Shaping a nanobody against a Kingella potus dehydrogenase

How does a binder cover a surface where hydrocarbon and charge lie side by side? This site on a short chain dehydrogenase from Kingella potus mixes leucine, valine and alanine with glutamate, histidine, glutamine and lysine. Burying the first group is favorable, while burying the second costs hydrogen bonds to water that need replacing.

Target sequence: MLVIIGGSGMLFAASQTLTEHSQTQVLLCGRQQARYQAILTAFEHAEFFPFDFSQAKSYAALAEKLNQQTQPISLLAWIHSPYYPHLLKLLDEIKPLLKKAYLVKGTSSNPLPQALMNDFPLTVIQLGKHTSENRWLTHQEISQQVLEAVAGKQAV

Starting nanobody: QVQLQESGGGLVQAGGSLRLSCAASGNTSRIFRTGWYRQAPGKEREFVAGILGFGSTDYADSVKGRFTISRDNAKNTVYLQMNSLKPEDTAVYYCAVNLSWGEFRSEDADYWGQGTQVTVSS

Predicted complex (target, then binder):
């Protein structure tokens, strides 16, 4: 199962591509189902889950849903950095099922809690400026960077 | 269901060039990544180059600067331009596709072509 948190905004193109090319179910987490409607309509393996990243109870409800799974979980998250402690608790509660996590991190984000860095199979996707034009990235360029990181490189 | 057909292999002298083609047919909209791999006699199959559906490319260190992977979406064909060929490039070249995102390993490709022989004479 792929779980996407914060995928309806700047990561929407990434969410759409990852859902299209997933062999497993995709859980699209957010406050507004309508923001995911194009993906939900196009792909039967996509499901919406009501989620507010600012509310600890949303993480608890998500953990309860995910612990009903018997298959591995991959997670992609774009979360405002004050709420990283809630993400830490979620990852700890699903740890036996967690295959891989990807956390998108902005330039002004708070530092990661040490436990997130050390205790989980976590890859940080650090957003930055456009390398040749010294400007901020567009939403499409951000989604492309996320896709490149999640798609991986050829393993040796 | 995807079918792959390689072409463009042959015999070439060292320093020469070849262009390989991988034509895809069937449910080609499902393709996430196309890769080129090669296998020399008595060796393990190794990665050469890969291209994602949105155009990002990756290369093995041994071919960087000499080989270029590209795609023609209208023809559902991926190309491998091989320049400055060396005798050690001699192998059967395979194209393969992944339908899903993730970490790519040669054993995890969903569909394989039959291969095309490339022979580089000294």
């Amino acid at each position: 199962m792929l779980v996407i948190i914060g995928g309806s905004g700047m990561l929407f193109a990434a969410s759409q591509t990852l859902t299209e090319h997933s062999q497993t179910q995709v859980l699209l987490c957010g406050r507004q189902q309508a923001r995911y409607q194009a993906i939900l309509t196009a792909f039967e393996h996509a499901e919406f889950f009501p989620f507010d990243f600012s509310q600890a109870k949303s993480y608890a409800a998500l953990a309860e849903k995910l612990n009903q799974q018997t298959q591995p979980i991959s997670l992609l998250a774009w979360i405002h950095s004050p709420y990283y402690p809630h993400l830490l608790k979620l990852l700890d509660e699903i740890k036996p099922l967690l295959k891989k996590a990807y956390l998108v991190k902005g330039t002004s984000s708070n530092p990661l809690p040490q436990a997130l860095m050390n205790d989980f199979p976590l890859t940080v996707i650090q957003l930055g400026k456009h390398t040749s034009e010294n400007r901020w990235l567009t939403h499409q360029e951000i989604s492309q960077q996320v896709l490149e990181a999640v798609a991986g490189k050829q393993a040796v | 269901q995807v079918q792959l057909q390689e072409s463009g292999g042959g015999l070439v002298q060292a320093g020469g060039s070849l262009r390989l083609s991988c034509a895809a047919s069937g449910n080609t909209s499902r393709i996430f990544r196309t890769g080129w791999y090669r296998q020399a006699p008595g060796k393990e199959r190794e990665f050469v180059a890969g291209i994602l559906g949105f155009g990002s490319t990756d290369y093995a260190d041994s071919v960087k600067g000499r080989f270029t992977i590209s795609r023609d979406n209208a023809k559902n064909t991926v190309y491998l331009q091989m320049n400055s060929l060396k005798p050690e490039d001699t192998a059967v070249y395979y194209c393969a596709v992944n339908l899903s995102w993730g970490e790519f390993r040669s054993e995890d490709a969903d569909y394989w072509g039959q291969g095309t022989q490339v022979t580089v004479s000294s």

All structures and changes in binding here come from computer prediction, with nothing measured at the bench. Residues are numbered sequentially along each chain, not by an antibody scheme. Each variant is compared with the baseline, the best design so far, and every mutation is in the nanobody.

What does F32Q do in CDR1, where the phenylalanine rests against the target's T17, H21 and A151?

Prediction: It strongly destabilizes the modelled complex, leaving no reliable binding arrangement. A flexible, polar amide is probably a poor substitute for a flat hydrophobic ring.

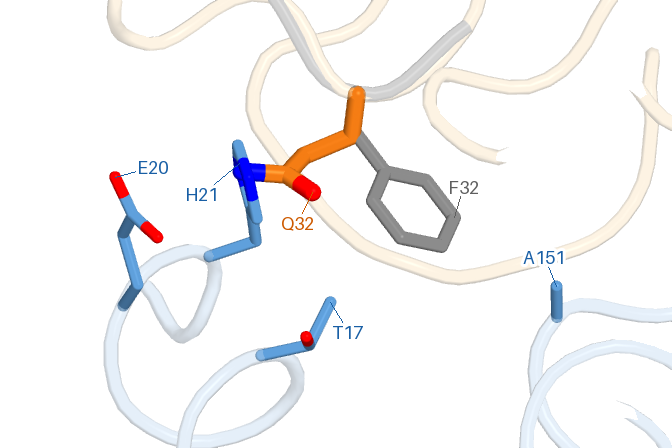
F32Q laid onto the earlier design's pose near target T17, E20, H21 and A151, with the old side chain gray, the new one orange and target residues blue. Here and below, any dashes link polar atoms that lie close in one sampled model; the discussion ignores those that don't recur across predictions.

What about D110A, at a CDR3 aspartate that only grazes the target's Q23?

Prediction: The modelled interface deteriorates sharply, and the nanobody's placement becomes uncertain. So slight a contact does not explain this; the aspartate may help hold the loop in shape.

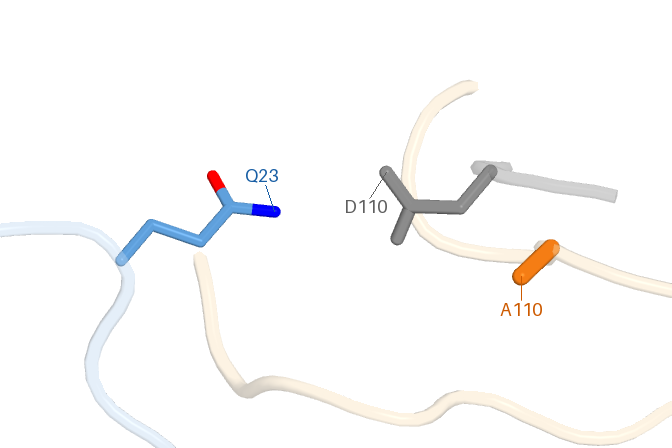
D110A beside target Q23.

How does F32I fare, putting a branched hydrocarbon where the ring meets target T17, H21 and A151?

Prediction: This mutation greatly destabilizes the modelled complex, and no dependable pose emerges. Hydrophobicity alone seems insufficient here.

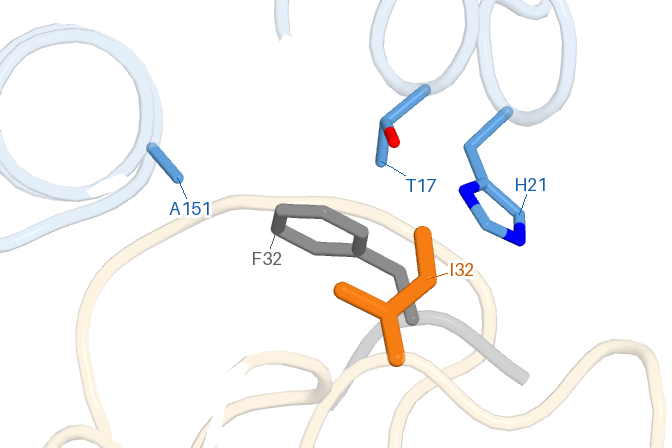
F32I with target T17, H21 and A151.

What follows from N98K, at a CDR3 position with no lasting target contact?

Prediction: The modelled interface improves, and this variant becomes the baseline. The lysine makes no steady contact either, but the nanobody's S56 and the backbone of its T57 now hydrogen-bond to target K153, and its W101 reaches target S74. Its R33 and Y37 let go of target Q154. The benefit looks indirect, perhaps a change in how the loops sit.

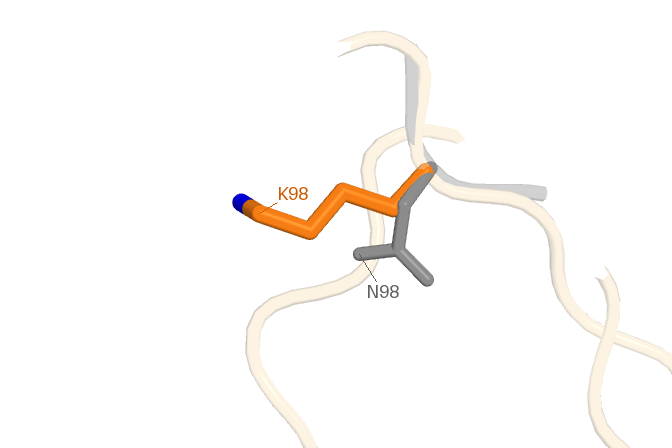
N98K, with no target residue close enough to draw.

What happens with G53F, which puts a ring on a CDR2 glycine that has no steady contact with the target?

Prediction: The mutation is predicted to stabilize the complex substantially and is carried forward with N98K. The new ring lies against target T17 and L147, probably covering nonpolar surface that glycine leaves open. The nanobody's D58 and R105 gain contact with target Q154, and R105 bonds to the backbone of target G152, while nanobody F32 leaves target A151.

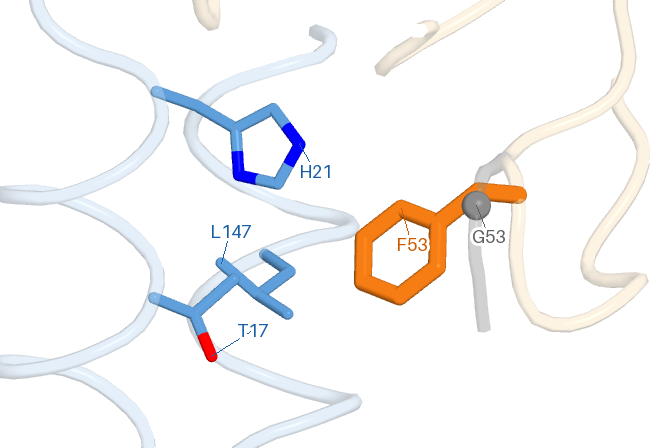
G53F with target T17, H21 and L147.

And W101R? This CDR3 tryptophan nestles among target L2, L18, S22, S74 and V150, and its backbone hydrogen-bonds to that of target H21.

Prediction: The modelled interface deteriorates severely, with no trustworthy pose. Arginine likely brings an unpartnered charge into a largely nonpolar patch that suits the broad indole ring.

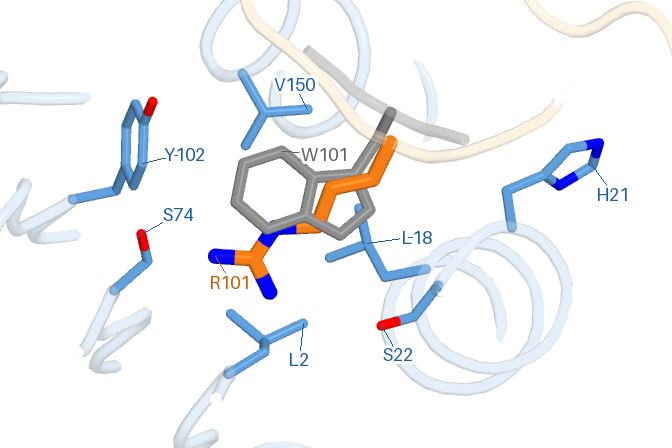
W101R laid onto the earlier design's pose, among target L2, L18, H21, S22, S74, Y102 and V150.

What comes of G102D, at a CDR3 glycine that lightly brushes target V150 and A151?

Prediction: The modelled complex is heavily destabilized, and the nanobody shifts. The aspartate skims target S22, Q23 and T24 instead, while nanobody F53 loses target L147 and nanobody S56 loses its bond to target K153. The loop may need glycine's small size or backbone freedom.

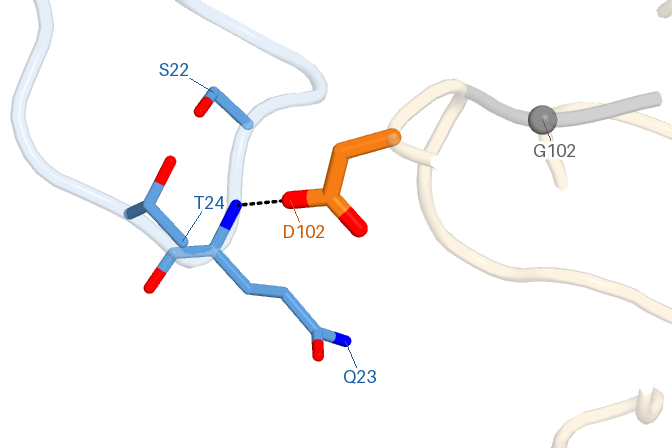
G102D near target S22, Q23 and T24, with the old binder laid onto the new pose.

How does the complex respond to I31V, trimming a CDR1 side chain in faint contact with target H21?

Prediction: The modelled interface is essentially unchanged, and the baseline stands. Valine keeps the same marginal contact, so the extra carbon appears to matter little.

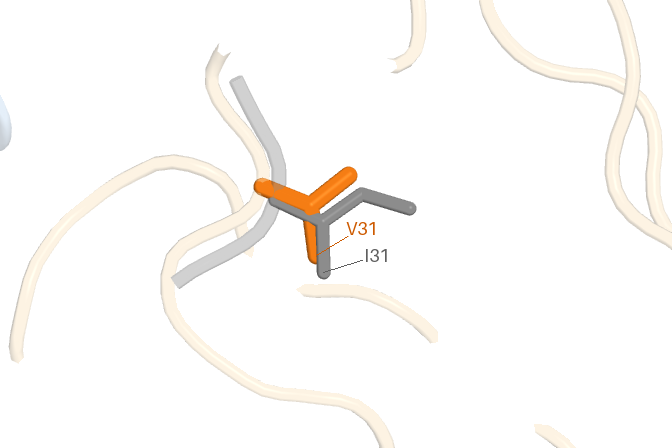
I31V, with no target residue near enough to draw.

What does F32H do, now that the phenylalanine's steady partner is target H21 alone?

Prediction: It is expected to destabilize the complex severely, and the binding position cannot be resolved. Histidine is flat and aromatic but smaller and more polar, so a ring alone is apparently not enough.

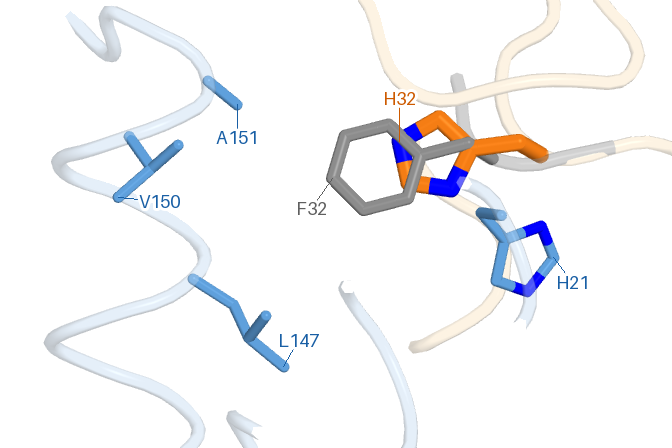
F32H with target H21, L147, V150 and A151.

What about F54Y, adding a hydroxyl to the CDR2 ring that lies along target Q144, L147 and E148?

Prediction: The modelled interface deteriorates greatly. Tyrosine retains Q144 and L147 and hydrogen-bonds to the backbone of E148, but nanobody L52 loses E148 and nanobody F53 moves from L147 to target H21. Accommodating the hydroxyl may disturb neighboring packing that is worth more than the new bond.

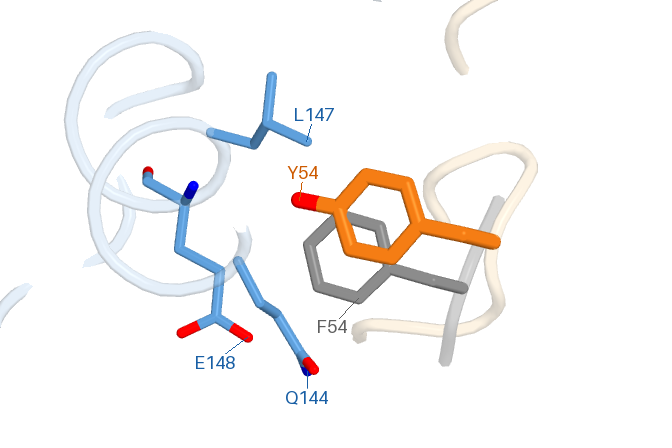
F54Y with target Q144, L147 and E148.

How does F104R fare, where the CDR3 phenylalanine leans on target A151 and shares a backbone hydrogen bond with it?

Prediction: A large destabilization of the complex is computed. Arginine only skirts target A151 and G152, without that bond. Nanobody F53 also loses target L147, and nanobody D58 loses target Q154. The ring probably seats this stretch of backbone in a way a flexible, charged chain cannot.

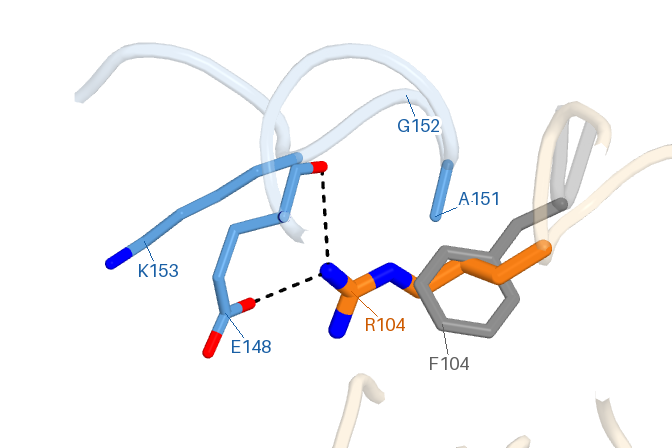
F104R with target E148, A151, G152 and K153.

What follows from R33L, at a CDR1 arginine that has no stable target contact in the current baseline?

Prediction: The mutation is predicted to stabilize the complex and joins N98K and G53F in the baseline. Leucine has no steady partner on the target either. Nanobody S100 gains a hydrogen bond to target Q23 and nanobody W101 settles against target H21, though nanobody D58 loses its packing against target Q154. An indirect effect on the loops is plausible, but the contacts do not establish the cause.

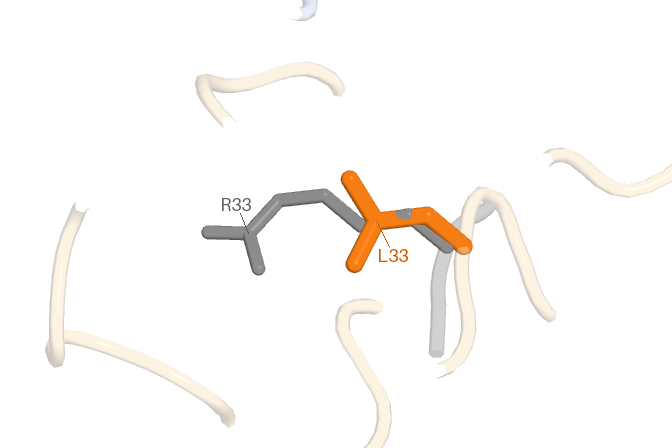
R33L, with no target residue in drawing range.

What happens with R30K? This CDR1 arginine hydrogen-bonds to the backbone of target E20, and its own backbone bonds to target H21.

Prediction: The modelled interface holds about level, so arginine stays. Lysine keeps the H21 bond and forms a salt bridge with E20, apparently an even trade of polar contacts.

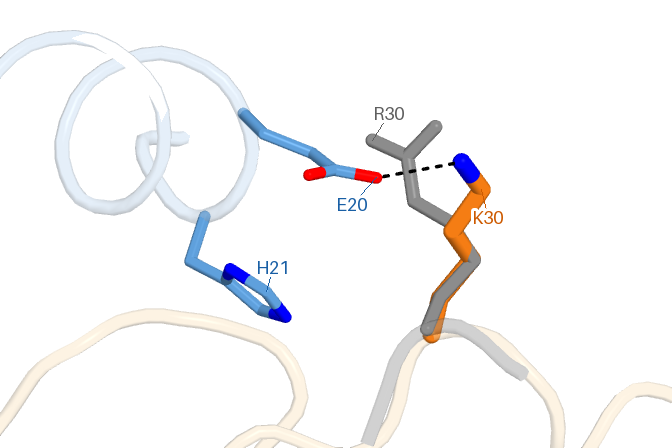
R30K with target E20 and H21.

And F32L, replacing the ring against target H21 with leucine?

Prediction: The modelled interface deteriorates steeply. Leucine still meets H21, but nanobody F53 moves from target L147 to H21, and nanobody W101 loses target L2 while gaining T17. Together with the glutamine, isoleucine and histidine variants, this suggests that a large, flat, nonpolar ring is needed here, perhaps to brace its neighbors.

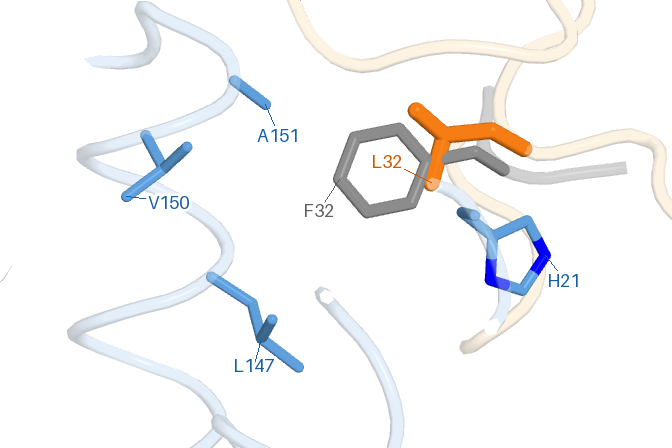
F32L with target H21, L147, V150 and A151.

What does S56Y do, where the CDR2 serine sits against target E148 and hydrogen-bonds to both it and K153?

Prediction: It destabilizes the modelled complex and is not kept. Tyrosine touches both residues but bonds to neither, and nanobody T57 and D58 lose target K153. The bulky ring likely carries the hydroxyl too far out.

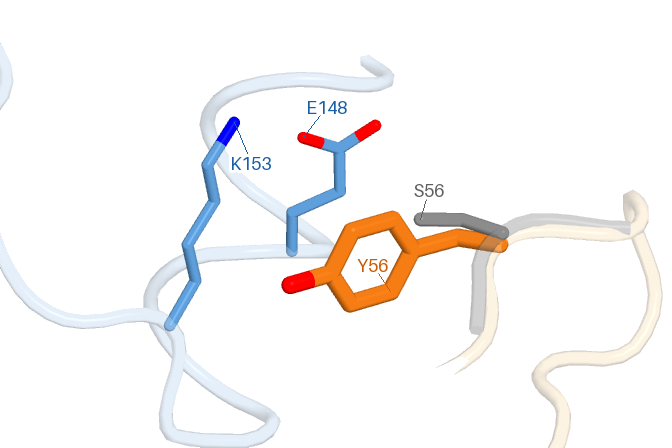
S56Y with target E148 and K153.

The best design overall combines N98K, G53F and R33L. Its interface is confidently modelled, and it is predicted to form a far more stable complex than the starting nanobody.

Final nanobody: QVQLQESGGGLVQAGGSLRLSCAASGNTSRIFLTGWYRQAPGKEREFVAGILFFGSTDYADSVKGRFTISRDNAKNTVYLQMNSLKPEDTAVYYCAVKLSWGEFRSEDADYWGQGTQVTVSS

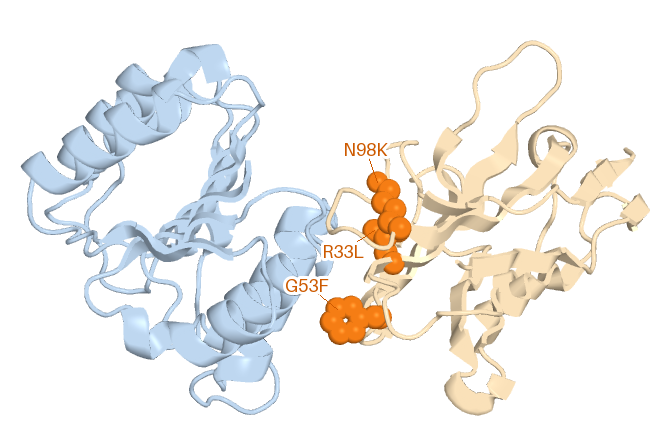
The whole final complex, with the target pale blue, the nanobody pale orange and side chains that differ from the start as orange spheres.

What does this target want from a binder? The predictions favor a core of large hydrophobic rings: nanobody F32 against target H21, F53 over T17 and L147, F54 along Q144, L147 and E148, W101 among L2, L18 and V150, and F104 on A151. Around that core they favor polar partners, with a small hydroxyl at nanobody position 56 for target E148 and K153, and arginine or lysine at 30 for target E20.

Where direct contact is slight or absent, they favor K98, L33, G102 and D110 in the nanobody, while position 31 accepts isoleucine or valine. They disfavor smaller or polar replacements at 32, added charge at 101, 102 or 104, a hydroxyl on the ring at 54, and bulk at 56.